# Designing a minibinder for a cupin barrel

The target is a Cupin 2 conserved barrel domain protein from Thermodesulfobium, and the binder is a helical miniprotein of 76 residues.

Target sequence: MAKIGNSFEVENKKMEVDGAKGASIRWLITPEDGAPNFAMRMITIEPNGQSPAHSHDFEHEMFVLEGEATVVSDNSETKVSEGSFIFIKPGEFHTVKNTGTKVCRFLCMVPNYSIK

Starting binder: GSRRKRELLAEVEEILAEKSPELALARLHKILRDEGRYFSAREMREMIEAAKRRFPEVPPGYFNSFYRLLEEKERQ

Here is the predicted structure of the unmutated complex.
Amino acid sequence: MAKIGNSFEVENKKMEVDGAKGASIRWLITPEDGAPNFAMRMITIEPNGQSPAHSHDFEHEMFVLEGEATVVSDNSETKVSEGSFIFIKPGEFHTVKNTGTKVCRFLCMVPNYSIK
Amino acid sequence: GSRRKRELLAEVEEILAEKSPELALARLHKILRDEGRYFSAREMREMIEAAKRRFPEVPPGYFNSFYRLLEEKERQ
Repeated sequence: MAKIGNSFEVENKKMEVDGAKGASIRWLITPEDGAPNFAMRMITIEPNGQSPAHSHDFEHEMFVLEGEATVVSDNSETKVSEGSFIFIKPGEFHTVKNTGTKVCRFLCMVPNYSIK
Repeated sequence: GSRRKRELLAEVEEILAEKSPELALARLHKILRDEGRYFSAREMREMIEAAKRRFPEVPPGYFNSFYRLLEEKERQ
């Protein structure tokens, strides 16, 4: 049976990782649902907030659902908004900063092996 | 060679003059990740410590990824 739901009905958990500020996560689809390859998460970043600034050995595939942000990765700072897609390669140092005045929300897919 | 290493060292100096800590750190991390063969572990450590002194306001966790690169270098 397909898993179908509304993302806003999923628990929004505060990110408690060093370097995260005003950032929270909803785990929409996980390995516990029977997804064998990657998880789907919705990330919310408040104005002046950001995701952790770090690198890791897995990729992010992201899609902006609403609001604006600045993606910092390797050589660049790039503004993104609703409809933008973002690919962070394994090993790239990155953070997503909400430089706008409204909440930014984006989908973020990560491979299952990245999940503790 | 030594010419490439000098070019990279000049680039690191430009990076540490940047005002945005996130962009500076992303650029430095890229150099250490992609060009690390030109530097000793001691030199890498010195660059990381210089970045920490330049941006004392950033959370310490920003540097965890840098010390992982250094640990990998030290194992070689």

The site combines strands and loops. Binder helix 2 lies along target residues V72 to E77 and reaches T95 and K97, while helix 4 faces the target loops carrying D18, G19, Q50, A53 and S55. Both helices meet target F93.

All structures and binding effects here are computed, and none has been tested experimentally. Each candidate is built from and compared with the reference, meaning the best design so far. Substitutions always refer to the binder.

## Helix 2 and the target's D74 loop

Is L23Y with A26I, both in helix 2, predicted to be harmful or helpful to the complex? Very harmful. In the reference, L23 rests against target S76 and E77, and A26 against target D74. The candidate has no reliably modeled placement. A branched isoleucine may not fit where alanine's methyl group sits, but the tyrosine also adds bulk, so neither can be singled out.

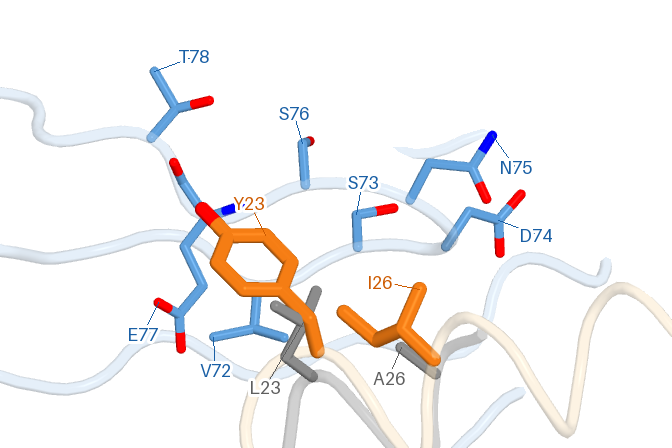
A26I and L23Y overlaid on the earlier pose near target V72 to T78, with old side chains gray, new ones orange and target residues blue. The close-ups each come from a single predicted structure, whose polar contacts are dashed; only those that persist from model to model count as bonds in the text.

Would L23Y with K30R, also in helix 2, be expected to help or hurt the interaction? Hurt. Y23 keeps leucine's contacts, extends to target V72 and N75, and hydrogen-bonds to the N75 backbone. R30 lies against target D74 and N75, as lysine did. The added contacts do not explain the decline. However, L23Y still allows a placement here, which points toward A26I in the previous, larger loss.

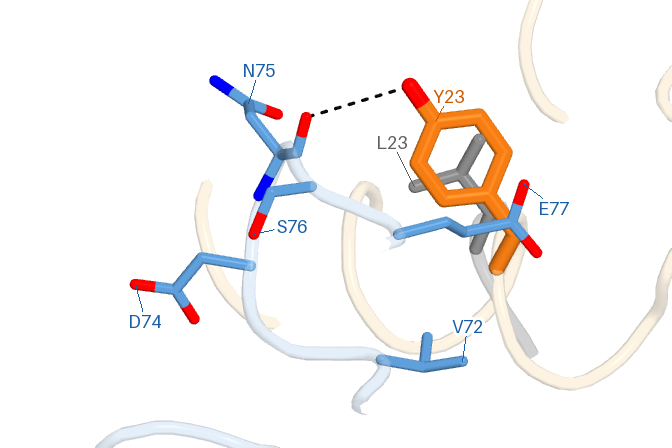
L23Y beside target V72 and D74 to E77.

Is predicted binding enhanced by R33Y in helix 2? No, it is greatly diminished. R33 forms a salt bridge with target D74 and a hydrogen bond to the backbone of target G91, which it also lies against. With tyrosine, the binder's position becomes uncertain. A neutral ring cannot supply the charge or the multiple hydrogen-bond donors of arginine, so R33 probably acts as an anchor.

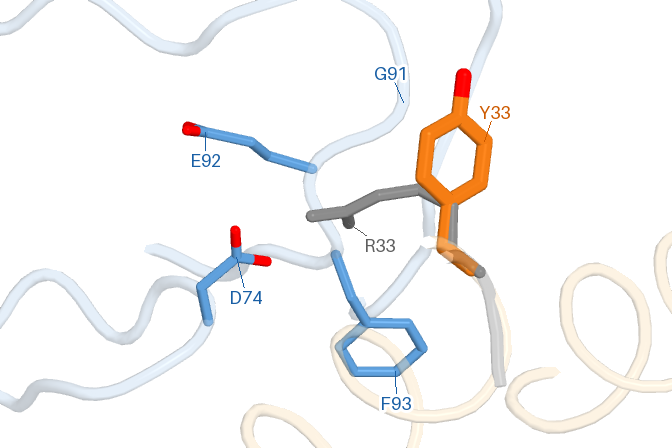
R33Y overlaid on the earlier pose near target D74, G91, E92 and F93.

Would the A26R and K30R candidate be expected to bind better or worse than the reference? Much worse, with no dependable docking arrangement. Both original residues touch target D74, and K30 also meets target N75. Positive charge might seem suited to an aspartate, but A26 lies where the backbones come close enough for its neighbor R27 to hydrogen-bond to D74, main chain to main chain. Crowding at 26 is a plausible cause, though it is not isolated.

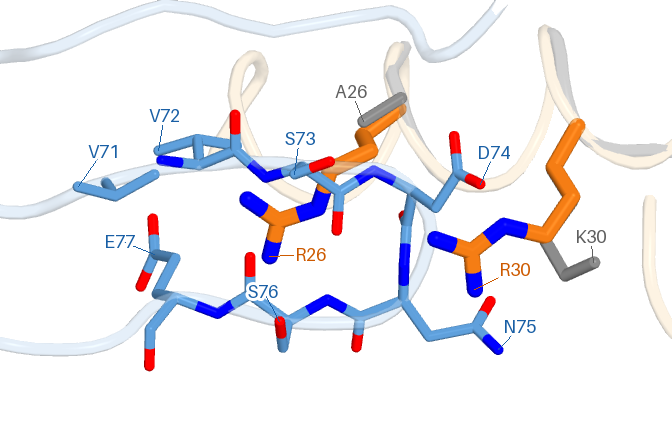
A26R and K30R overlaid on the earlier pose along target V71 to E77.

## Both helices around target F93

What does H29T in helix 2, with Y62L in helix 4, do to modeled binding? It impairs it severely. H29 hydrogen-bonds to target S55 and leans on target F93, while Y62 covers target G19 and A53 and hydrogen-bonds to target Q50. The candidate cannot be placed with confidence. Threonine may be too short for histidine's role, and leucine has no hydroxyl to offer Q50, so either could contribute.

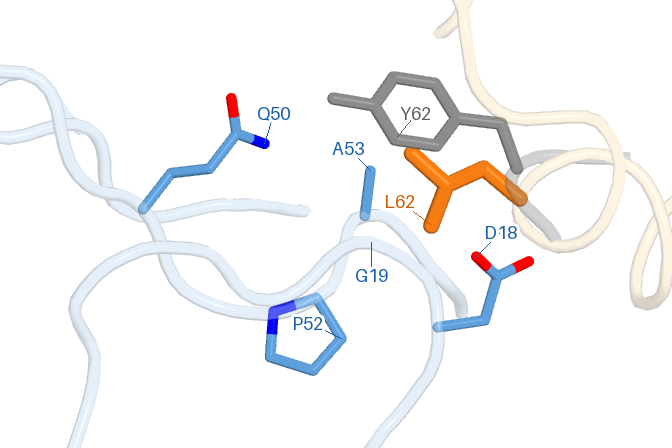
Y62L overlaid on the earlier pose near target D18, G19, Q50, P52 and A53.

Is K30R, with F66H in helix 4, favorable or unfavorable for predicted binding? Favorable. R30 keeps lysine's contacts with target D74 and N75 and adds a hydrogen bond to N75. H66 touches target F93 as phenylalanine did, with a smaller, more polar ring. Elsewhere, binder E22 reaches target Q50, binder L23 reaches N75, and binder N64 replaces G61 as the hydrogen-bond partner of target D18. The gain belongs to the pair, and both are carried into the new reference.

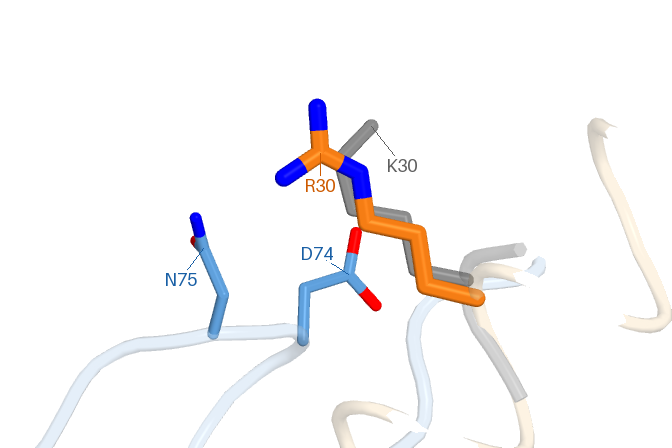
K30R beside target D74 and N75.

## Helix 2 at the target's K97 strand

Does the modeled complex find E22Y, in helix 2, harmful or helpful? Harmful. E22 touches target Q50, V72, T95 and K97, forming a salt bridge with K97. Tyrosine hydrogen-bonds to Q50 but gives up the salt bridge and the T95 contact. Binder L23 also loses target V72, and binder P59 loses target G19, while binder Y62 gains target D18. In this setting, the ring apparently cannot make up for the charge pair.

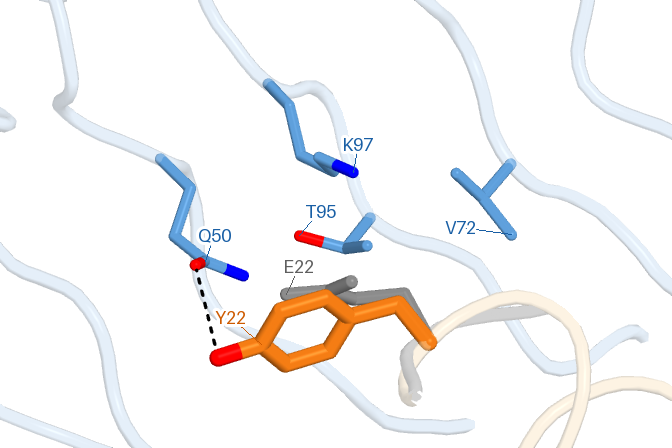
E22Y among target Q50, V72, T95 and K97.

Would E22Y together with G61D in helix 4 help or hurt the predicted interaction? Hurt. Y22 now meets only target V72 and K97, again without a salt bridge. G61 merely grazes target D18 and A53, whereas D61 lies against D18 and hydrogen-bonds to the target G19 backbone. The shifts at binder L23, P59 and Y62 recur, and the added bond does not rescue the candidate.

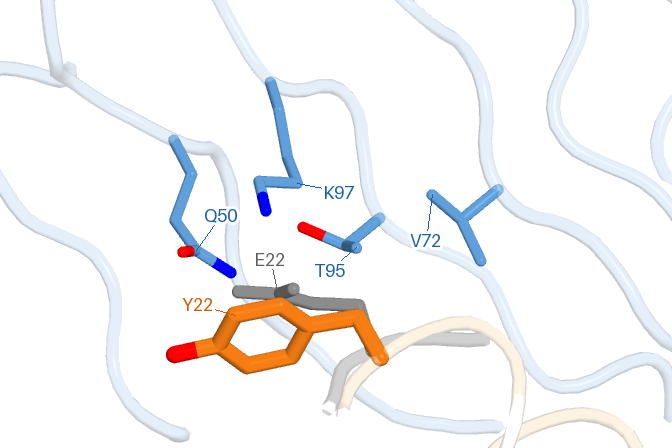
E22Y with target Q50, V72, T95 and K97.

## Target F93 and the D18 and D74 loops

Is modeled binding enhanced by L25F in helix 2? No, it is diminished. Leucine and phenylalanine both contact target F93, so the contacts leave the result unexplained. An aromatic neighbor on the target does not guarantee that a ring will outperform a flexible aliphatic side chain.

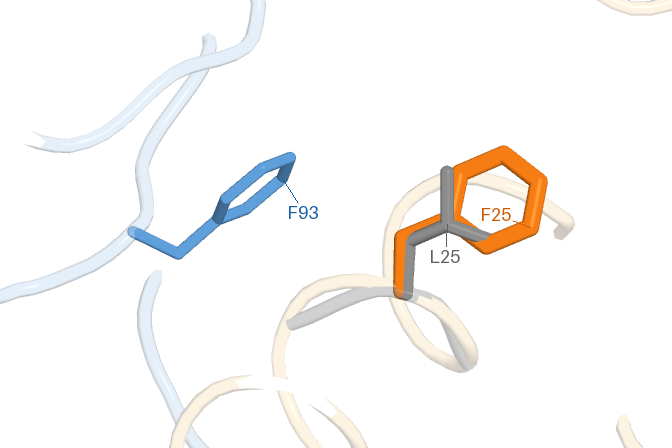
L25F beside target F93.

Would R30K with G61D be predicted to bind better or worse than the reference? Neither; about the same. Lysine keeps target D74 and N75 but drops the hydrogen bond to N75. D61 hydrogen-bonds to the backbone of target D18 and G19, while bringing its negative charge close to that of D18. Binder Y62 gains target F93, and binder L23, L25 and P59 lose contact with target V72, F93 and G19, respectively. Gains and costs may cancel, and the reference stays.

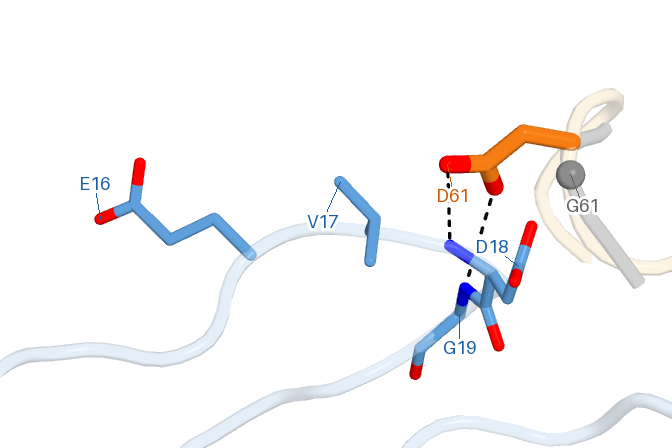
G61D beside target E16 to G19.

What does G61Y do to predicted binding? It impairs it. Where glycine hardly meets the target, tyrosine rests on target D18 and G19. However, binder N64 loses its hydrogen bond to D18, binder P59 leaves G19, and binder E22 leaves target Q50. The large ring seems to make its contacts at the expense of others.

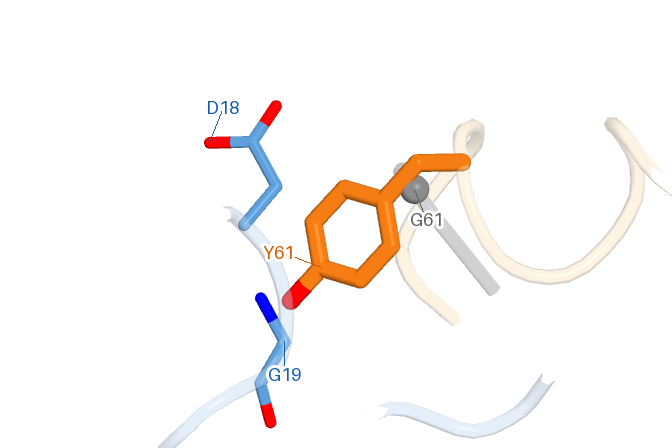
G61Y beside target D18 and G19.

Is A26E with R33M, both in helix 2, expected to be favorable or unfavorable for binding? Strongly unfavorable, and no trustworthy pose emerges. A26 in this reference touches target D74 and F93, so glutamate would put bulk and like charge beside D74. Methionine can reproduce neither R33's salt bridge to D74 nor its hydrogen bond to target G91. Either could suffice, in line with the earlier losses involving these positions.

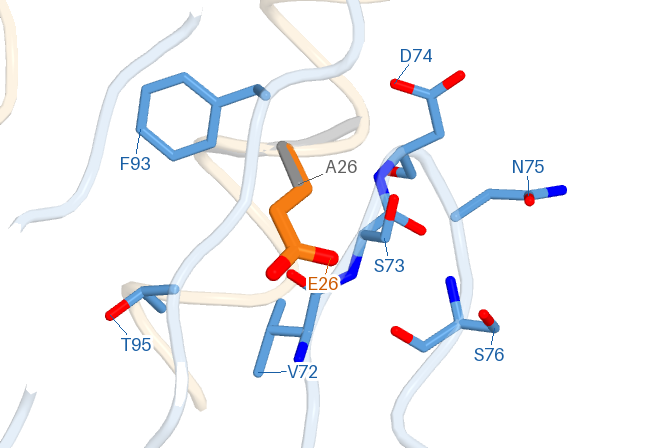
A26E overlaid on the earlier pose near target V72 to S76, F93 and T95.

## Around target A53 and N75

Is Y62V in helix 4 predicted to be harmful or helpful to the complex? Helpful. Tyrosine touches target G19, Q50 and A53 and hydrogen-bonds to Q50, whereas valine touches target D18 and A53. Other contacts disappear too: binder E22 with Q50, A26 with target F93, and P59 with G19. The contacts alone do not explain the gain, though a compact side chain may let the helix settle more comfortably. Tyrosine's hydrogen bond is evidently dispensable, which casts suspicion on H29T in the earlier pairing with Y62L. V62 joins the reference.

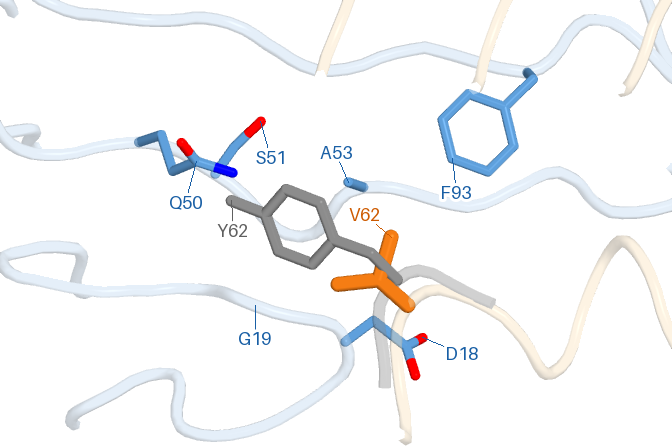
Y62V among target D18, G19, Q50, S51, A53 and F93.

Would R27H in helix 2 be expected to help or hurt the interaction? Hurt. The main-chain hydrogen bond to target D74 survives, histidine adds contact with target N75, and binder A26 regains target F93. No lost contact accounts for the result. Arginine's charge near an acidic loop, or its greater tendency to form a helix, may matter.

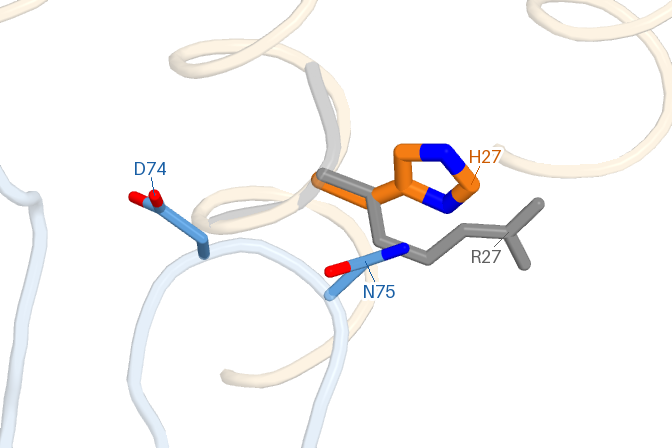
R27H beside target D74 and N75.

Is predicted binding enhanced by E22Y with G61D, now that the reference carries V62? Yes, enhanced. Y22 trades glutamate's contacts with target V72 and K97, including the salt bridge, for target Q50 and A53, while keeping T95. D61 hydrogen-bonds to the target D18 backbone despite the nearby like charge. Binder P59 regains target G19, and binder V62 reaches target F93.

The same pair was detrimental alongside Y62, so its effect depends on position 62. A reasonable inference is that valine frees space near Q50 and A53 for the ring of Y22. Both substitutions enter the reference, with their separate shares of the gain unknown.

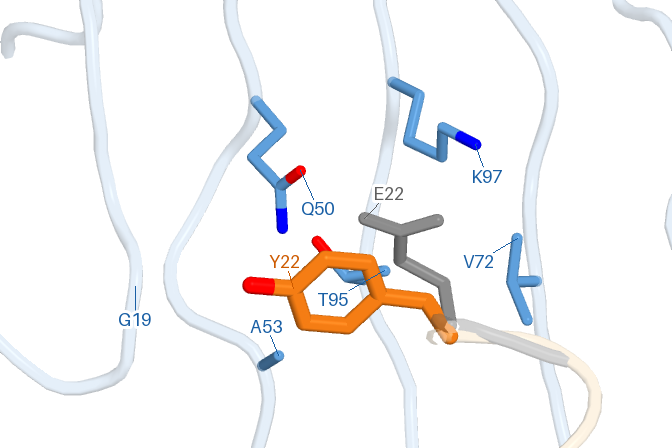
E22Y among target G19, Q50, A53, V72, T95 and K97.

## Target E77 and the S55 loop

Would S20Y, in the loop before helix 2, with Y22H be modeled to bind better or worse than the reference? Far worse, with no reliable placement. S20 hydrogen-bonds to target E77, and tyrosine would hold its hydroxyl much farther out. Histidine at 22 is shorter and more polar than the tyrosine spanning target Q50, A53 and T95. The two effects cannot be separated.

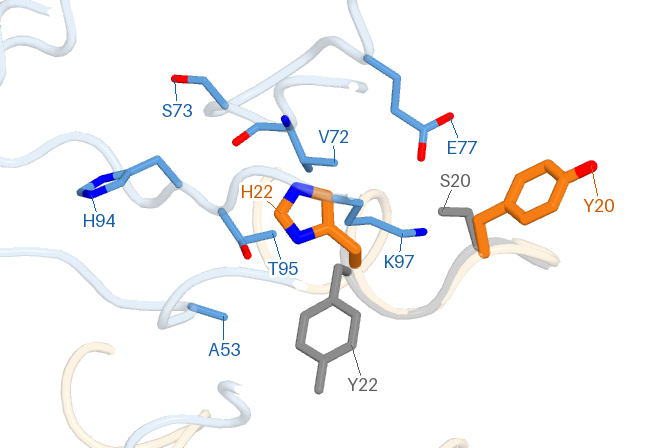
Y22H and S20Y overlaid on the earlier pose near target A53, V72, S73, E77, H94, T95 and K97.

What do V62R and R68N, both in helix 4, do to computed binding? They impair it greatly, leaving the binder's position unresolved. V62 sits against target D18, A53 and F93, where a long, charged arginine could crowd the interface. R68 hydrogen-bonds to the target S55 backbone, which asparagine may be too short to reach. Both explanations remain open.

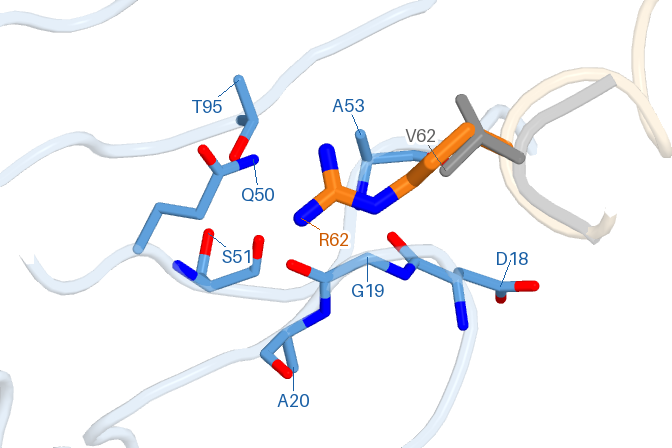
V62R overlaid on the earlier pose near target D18, G19, A20, Q50, S51, A53 and T95.

Is S65Q with H66N, also in helix 4, favorable or unfavorable for predicted binding? Very unfavorable. Q65 still touches target H54 and F93 but loses serine's hydrogen bonds to the side chain and backbone of target S55. N66 makes no consistent target contact, whereas histidine met F93. Binder R68 also loses its bond to the S55 backbone. The longer glutamine may disrupt this polar network, while the missing ring may loosen the contact with F93.

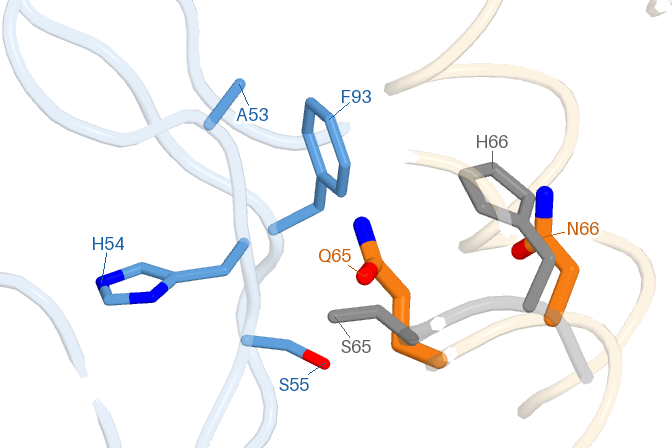
S65Q and H66N near target A53, H54, S55 and F93.

## What this target wants from a binder

The best design carries E22Y, K30R, G61D, Y62V and F66H. It is predicted to bind far better than the starting binder, and its interface is modeled with confidence.

Final binder: GSRRKRELLAEVEEILAEKSPYLALARLHRILRDEGRYFSAREMREMIEAAKRRFPEVPPDVFNSHYRLLEEKERQ

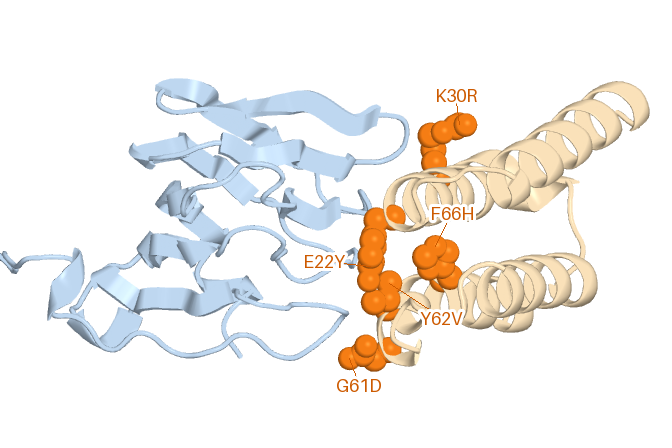
The whole final complex, with the target pale blue, the binder pale orange and side chains that differ from the start as orange spheres.

Along the target's D74 loop, the predictions favor a small residue at binder position 26 and arginines at 27 and 33. R33 bridges target D74 and G91, and its replacement alone is enough for a large predicted loss. R30 is retained, although lysine fares similarly when paired with G61D. Binder S20 and L23 secure the neighboring strand at target E77.

Around target F93 and S55, the models favor binder L25 and the rings of H29 and H66, with hydrogen bonds to S55 from H29, a short S65 and a long R68. Apart from L25, the evidence here comes from paired substitutions.

Near target Q50, A53 and D18, the preferred combination is a compact valine at binder position 62, tyrosine at 22 and aspartate at 61. While position 62 holds tyrosine, glutamate is favored at 22, so these positions are best chosen together.

The predictions argue against enlarging binder A26, removing the charge of R33, placing large rings at 25 or 61, and breaking the hydrogen bonds to target S55. Added contacts alone are a poor guide on this surface, where the fit between neighboring side chains appears to count for more.